# Fitting a nanobody to an acidic, aromatic surface

How can a binder grip a surface that mixes carboxylates with aromatic rings? Rings offer close nonpolar contact, but a carboxylate is costly to take out of water unless it gains a polar partner. That is the problem at this site on the SUKH-4 immunity protein of a Pseudonocardiaceae toxin-antitoxin system.

Target sequence: MTRYTEHQVAVIDNPAARATLTSTGLPDTDAVSFRAAPTITAWDRDPDYAVLGFWNLDEIPVVVHRAEGSVFTAPPWSDEMDPLNASVAAFADSLAAVEGAKPLSKARYGTNANAGDQVHALLRAIDAETLADPYSFWQAVVDDIKSGVYV

Starting nanobody: QVQLQESGGGLVQAGGSLRLSCTVSGRTSSSYAIGWFRQAAGKGREFVAAMRLSDDSTYHTDSVKGRFTISKDSAKNTMYLQMNSLKPEDTAVYYCAHGILTRRSGSIIYVSNWGQGTQVTVSS

Here is the predicted structure of the unmutated complex.
């Protein structure tokens, strides 16, 4: 869990995003390999966005729109960003929900399908629109849980 | 816990052809894709092509469209990249990747696992 001082999030204009970062912070997660940035800086590729952290050991930035607070995955090999969550709070809560669902075991859930259904319900309650796209990042995580990839 | 093993790289003259293979082991789900990336010396990794596992739809970066074809042999758990009309600028280490392919960008947005890489060198 990385929490930020007001100075460390000064680049964020959106008040709700700043409040989330200074109070709750961002979890590091092993389930989806997210690592929070130690400080929040403007993104070199588009300074309307700031970097929250990275997927996969600094390979894929996760960025937030500084004014609007919406969160995106920004693969360096694409000119487009992909929507991830409507807000930093939703992103932080989604990371925490998946990490908190571990262990993704038969002892806890009975089946992989049930584990996936429960995580789907949590993620949908946090940010329903990110689950409306069957090809979104969070839907793919749910599908992986159902298939046993995370077991 | 998907593991990816590439093969088929080598030296080839411009205009030539080469087929790369990626053997996939371990669990995967239909929401994922198997794709190919490449990395030329001194550059970042570049998306080349991917196949979505749910419906076998394929995606290619513009510079390889019409020249490269991604395909699979499900009985062998193997994905192929057929590379035709090769150019010196195709020289790179080619990586197989398991990741999430978004409908919106036609590119992999998250890679869960990389292969070790195989060198392709296209001489002029």
């Amino acid at each position: 869990m990385t929490r930020y001082t007001e100075h460390q999030v000064a680049v964020i204009d959106n008040p709700a995003a700043r409040a989330t970062l200074t109070s709750t912070g961002l979890p590091d997660t092993d389930a989806v390999s997210f690592r929070a940035a130690p400080t929040i800086t403007a993104w070199d590729r588009d300074p309307d966005y700031a970097v929250l952290g990275f997927w996969n050991l600094d390979e894929i930035p996760v960025v937030v729109h500084r004014a609007e607070g919406s969160v995106f995955t920004a693969p360096p090999w694409s000119d487009e960003m992909d929507p991830l969550n409507a807000s930093v709070a939703a992103f932080a809560d989604s990371l925490a929900a998946v990490e908190g669902a571990k262990p993704l075991s038969k002892a806890r859930y009975g089946t992989n399908a049930n584990a996936g259904d429960q995580v789907h319900a949590l993620l949908r309650a946090i940010d329903a629109e990110t689950l409306a796209d069957p090809y979104s990042f969070w839907q793919a995580v749910v599908d992986d849980i159902k298939s046993g990839v995370y077991v | 816990q998907v593991q990816l093993q590439e093969s088929g790289g080598g030296l080839v003259q411009a205009g030539g052809s080469l087929r790369l293979s990626c053997t996939v082991s371990g669990r995967t789900s239909s929401s994922y894709a198997i794709g190919w990336f490449r990395q030329a010396a001194g550059k970042g990794r570049e998306f080349v092509a991917a196949m979505r596992l749910s419906d076998d739809s394929t995606y290619h970066t513009d510079s390889v469209k019409g020249r490269f074809t991604i395909s699979k042999d499900s009985a062998k758990n193997t994905m192929y990249l057929q590379m035709n009309s090769l150019k010196p600028e195709d020289t790179a280490v080619y990586y197989c990747a398991h990741g999430i392919l978004t409908r919106r960008s036609g590119s992999i947005i998250y890679v869960s696992n990389w292969g070790q890489g195989t060198q392709v060198t296209v001489s002029s």

Residues are numbered sequentially along each chain, without an antibody numbering scheme. All structures here are modeled, and every effect on binding is a computed estimate that no experiment has tested. Each variant is built on, and compared with, the best design so far, called the template. Swaps always refer to the nanobody.

## 1. S29->R + Y32->W

In CDR1, S29 and Y32 both hydrogen-bond to the target's D144, and Y32 also lies against its A140 and D144.

The variant is expected to be a stronger binder and becomes the template. R29 forms a salt bridge with target D144 and reaches V149. W32 still covers A140 and D144, but hydrogen-bonds to the A140 backbone. Either swap could be responsible.

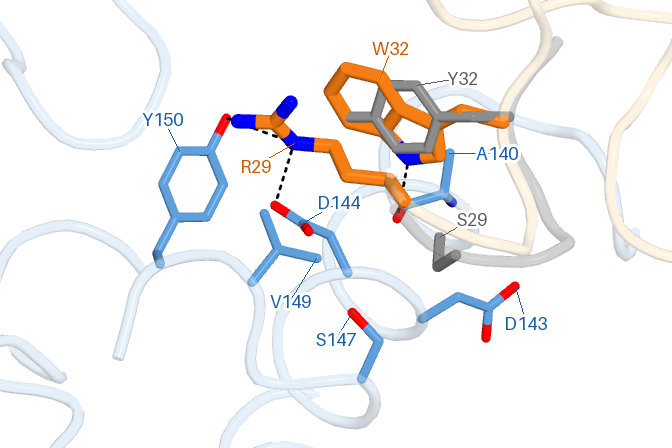
S29->R + Y32->W near target A140, D144 and V149, with old side chains gray, new ones orange and target residues blue. Each close-up shows one of several predicted models, with close polar atoms joined by dashes; only those that persist from model to model count as bonds in the text.

## 2. R29->S

This swap restores serine, removing the salt bridge to target D144 and the contact with V149.

A stronger binder is again expected, and the template now differs from the start only by Y32->W, which therefore earns the earlier credit. S29 simply rests against D144. Perhaps the salt bridge does not repay the cost of immobilizing and desolvating arginine.

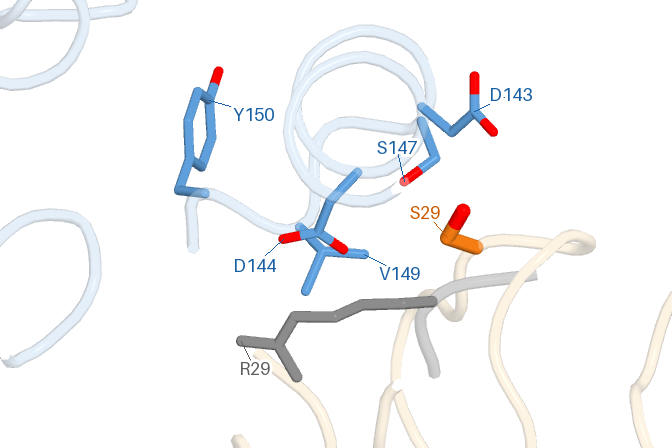
R29->S beside target D143, D144 and V149.

## 3. D55->Y

The nanobody's D55, in CDR2, only grazes target Y135.

The variant is expected to bind more weakly and is set aside. The new tyrosine makes no closer contact, while the nanobody's R27 loses touch with target V149. These contacts offer no clear explanation.

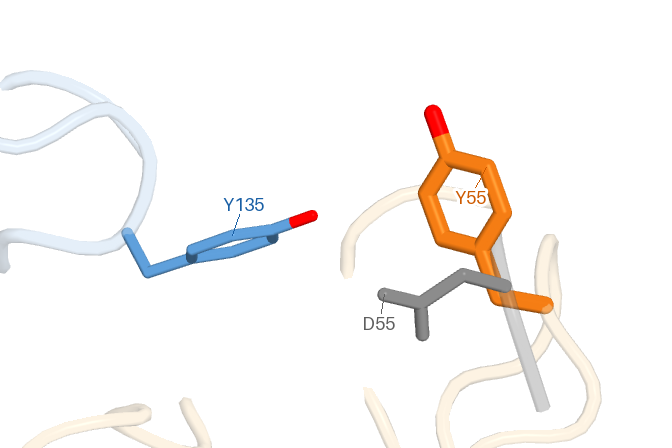
D55->Y near target Y135.

## 4. I100->P

I100, in CDR3, sits against a nonpolar patch formed by target F137 and A140.

A far weaker binder is expected, and no reliable pose emerges. Proline restricts the backbone and lacks isoleucine's reach, so it may both distort the loop and uncover the patch.

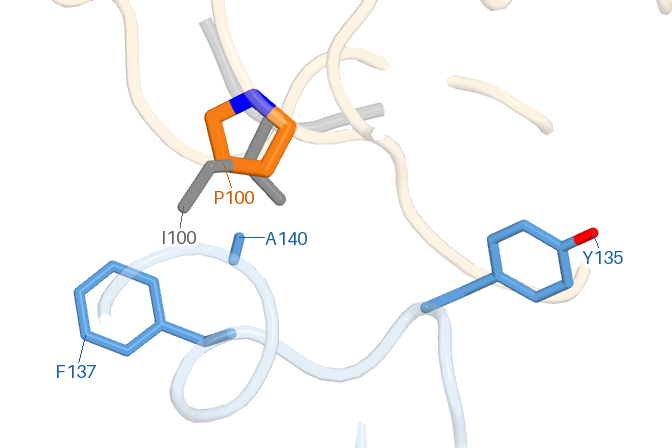
I100->P with target Y135, F137 and A140.

## 5. S29->D + W32->E

Both CDR1 residues touch target D144, and W32 also covers A140 and hydrogen-bonds to its backbone.

Predicted binding falls sharply, and the nanobody cannot be placed with confidence. The new carboxylates probably repel target D143 and D144, although losing the indole could matter as much.

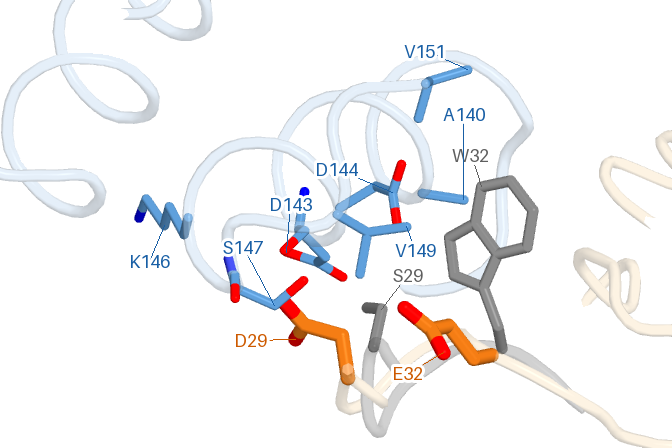
S29->D + W32->E laid onto the template's pose, near target A140, D143 and D144.

## 6. Y110->H

In CDR3, Y110 hydrogen-bonds to the backbone of target V32 and nestles among V32, W55, N56 and F137.

This variant is expected to be a much weaker binder. H110 keeps the hydrogen bond and the contacts with target W55 and F137, but no longer rests against V32 or N56. A smaller, more polar ring probably fills this aromatic niche poorly.

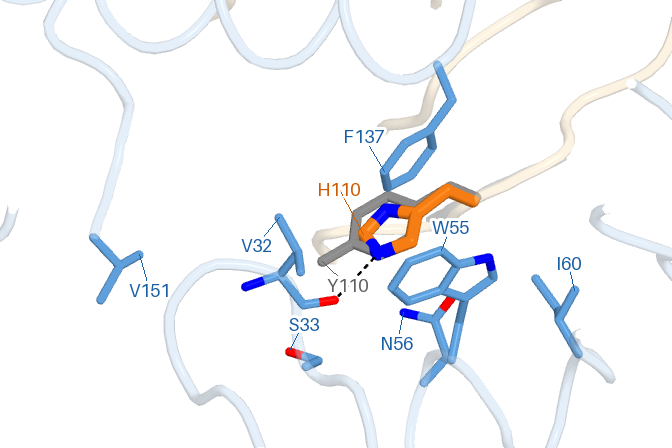
Y110->H among target V32, W55, N56 and F137.

## 7. I100->F

A ring replaces the branched side chain that covers target F137 and A140.

The expectation is a far weaker binder, even though F100 retains both contacts and adds target Y135 and S136. Elsewhere, the nanobody's R52 loses target Y135 and its R27 loses V149. The ring may be too bulky, nudging neighboring loops away.

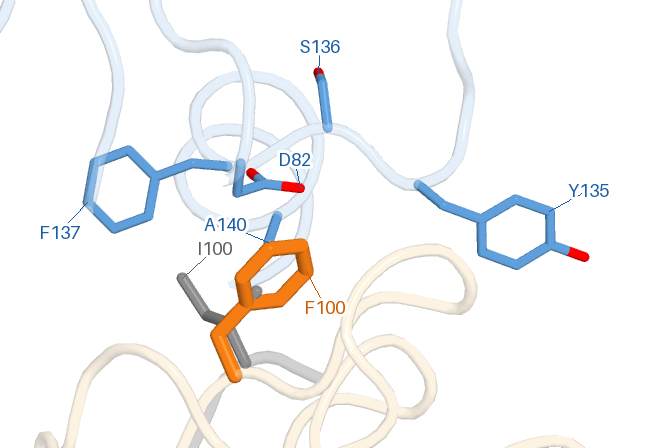
I100->F against target Y135, S136, F137 and A140.

## 8. R27->K

R27, in CDR1, hydrogen-bonds to the backbone of target S147 and lies along G148 and V149.

The variant is expected to bind about equally well, so the template stays. K27 only brushes those residues, which suggests that arginine's specific contacts contribute little.

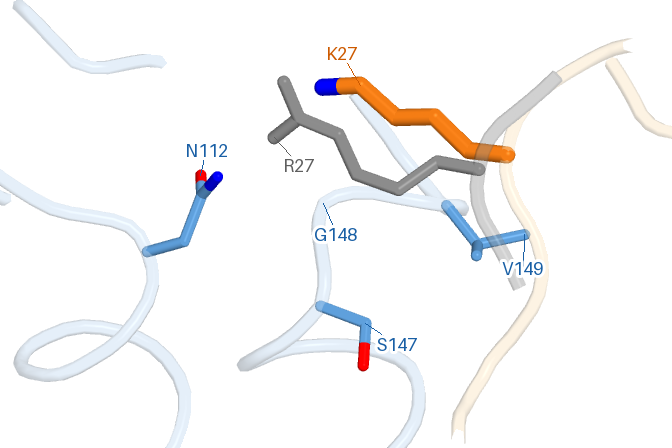
R27->K near target S147, G148 and V149.

## 9. W32->L + I100->V

W32 covers target A140 and D144 and bonds to the A140 backbone, while I100 meets A140 and F137.

Together, the swaps are expected to give a much weaker binder. L32 touches only D144, V100 touches only A140, and the nanobody's Y110 loses its hydrogen bond. The smaller side chains probably leave this helical surface underfilled, though their effects cannot be separated.

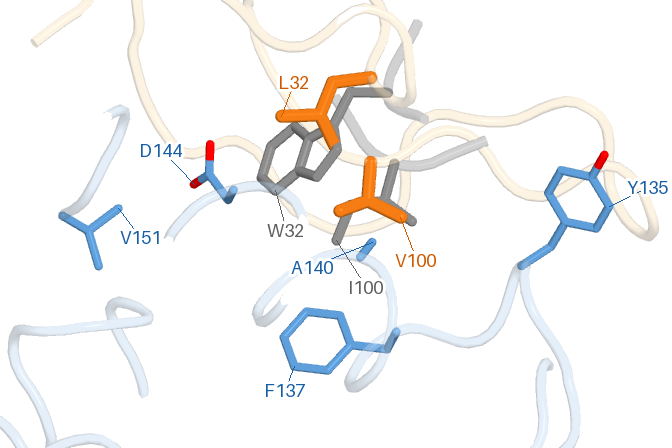
W32->L + I100->V around target F137, A140 and D144.

## 10. R27->Y + I108->E

R27 contacts target S147, G148 and V149. I108, in CDR3, hydrogen-bonds through its own backbone to target W77.

No dependable pose is found, and the variant is expected to be a far weaker binder. Glutamate could in principle keep the backbone bond, but the pair removes a positive charge and adds a negative one, which may suit this acidic site badly.

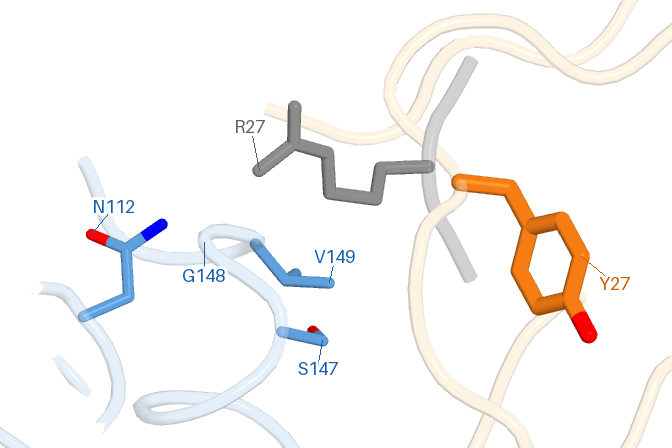
The R27->Y swap near target S147, G148 and V149.

## 11. R104->Q + G106->S

In CDR3, R104 leans against target P83, while G106 has no consistent contact.

This pair is expected to make a stronger binder, and both swaps enter the template. Q104 only skims target E80, D82 and D133, whereas S106 hydrogen-bonds to E80. The nanobody's S54 gains a hydrogen bond to target Y135, and its T102 settles against Y135 and S136. The new bond to E80 or a reseated loop may explain the gain, but neither swap is tested alone.

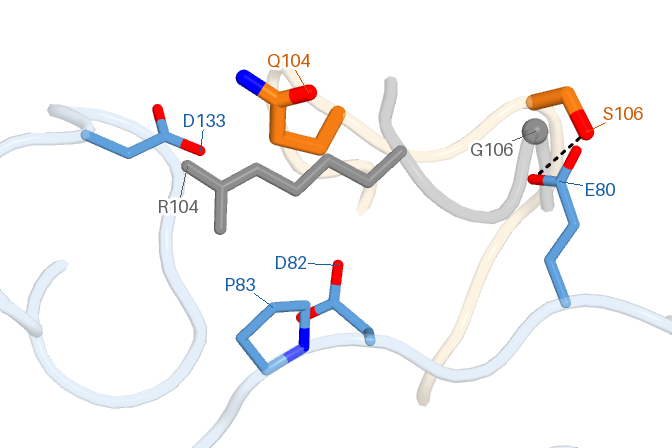
R104->Q + G106->S near target E80, D82, P83 and D133.

## 12. W32->N + I109->G

W32 covers target A140 and D144 and now hydrogen-bonds to both. I109, in CDR3, rests on target T73, P75 and D82.

A much weaker binder is expected. N32 keeps only the hydrogen bond to D144, and G109 is nearly out of contact. The nanobody's S54 and T102 also release target Y135. Lost nonpolar contact at either swapped position is a plausible cause.

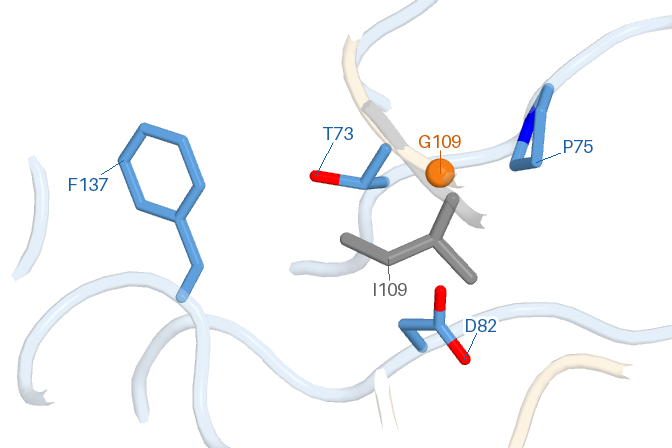
The I109->G swap beside target T73, P75 and D82.

## 13. L101->K

L101, in CDR3, makes only glancing contact with target Y135.

The variant is expected to bind far more weakly. K101 is just as peripheral, yet the nanobody's R103 loses target D133 and P134, and its S54 loses the bond to Y135. Leucine may support the loop's shape in a way that a charged side chain cannot.

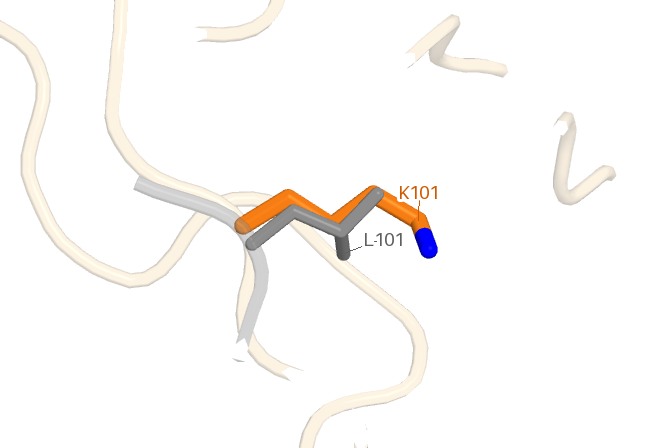
L101->K, with no target residue close enough to be drawn.

## 14. S29->N + I109->L

S29 lies against target D143 and D144, and I109 against T73, P75 and D82.

Here a weaker binder is expected. N29 hydrogen-bonds to D144 and L109 keeps isoleucine's partners. However, the nanobody's T102 shifts from target D82 to E80, and S54 again loses its bond. Leucine's different branching may displace CDR3, but asparagine could also contribute.

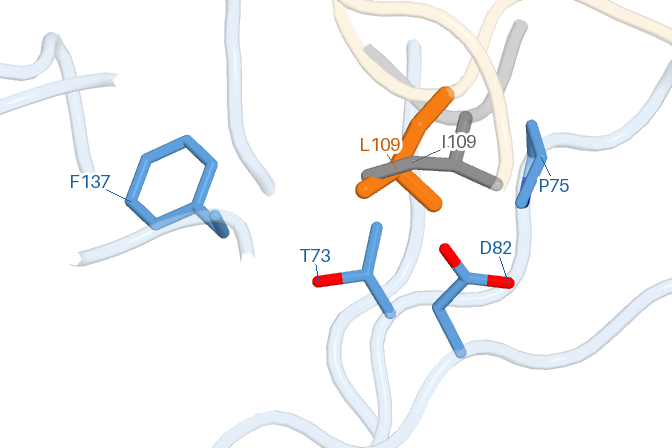
The I109->L swap against target T73, P75 and D82.

## 15. L101->F + S105->Y

Both CDR3 residues are marginal to the interface, with L101 near target Y135 and S105 near E80 and D82.

The pair is expected to yield a far weaker binder. F101 remains peripheral, while Y105 spreads across target E80 through P83 and hydrogen-bonds to the M81 backbone. The nanobody's T102 loses target D82, and S54 loses its bond to Y135. Either ring may disturb the loop more than the added contacts can offset.

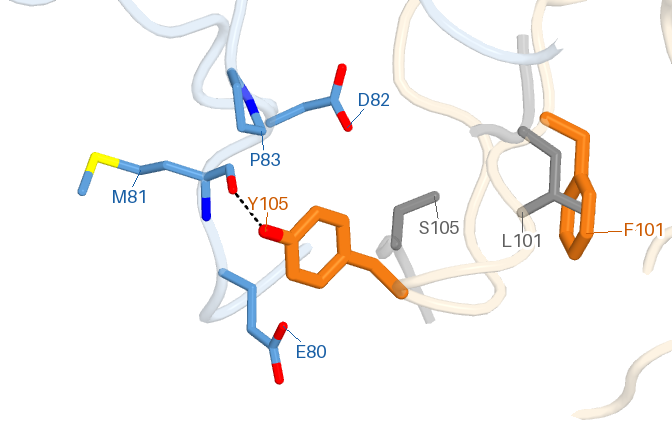
L101->F + S105->Y near target E80, M81, D82 and P83.

## The resulting design

Variant 11 is the best overall. It carries Y32->W + R104->Q + G106->S and is expected to be a far stronger binder than the starting nanobody, with a confidently modeled interface.

Final sequence: QVQLQESGGGLVQAGGSLRLSCTVSGRTSSSWAIGWFRQAAGKGREFVAAMRLSDDSTYHTDSVKGRFTISKDSAKNTMYLQMNSLKPEDTAVYYCAHGILTRQSSSIIYVSNWGQGTQVTVSS

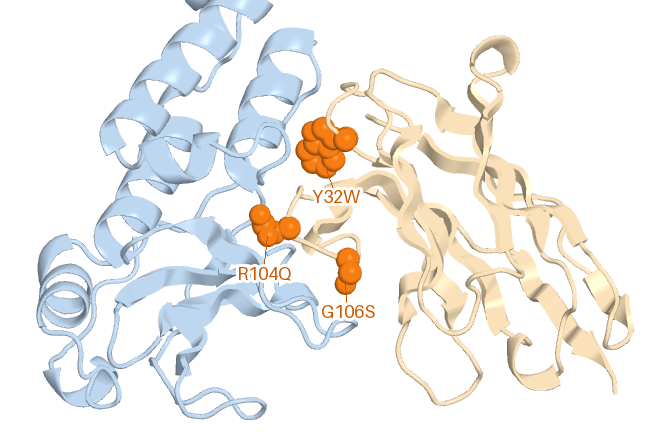
The final complex, with the target pale blue, the nanobody pale orange and side chains that differ from the start as orange spheres.

## What this target wants

The predictions favor closely fitted nonpolar side chains at the heart of the interface. On the nanobody, that means W32 over target A140 and D144, I100 against F137 and A140, and Y110 beside W55 and F137. I109 appears to suit target T73 and P75, though it is only changed alongside other positions. Framework residues F37, F47 and W114 surround target W77, but are never varied.

Around the acidic rim, the models favor small hydroxyl side chains: S29 beside target D144, T102 bonded to D82, and S106, introduced together with Q104, bonded to E80. Position 27 accepts arginine or lysine, and L101 is worth keeping despite its slight contact.

The predictions argue against adding negative charge, shrinking the central side chains, putting proline or phenylalanine at position 100, and adding bulky rings at the margins. An extra contact, even a salt bridge, does not by itself improve predicted binding.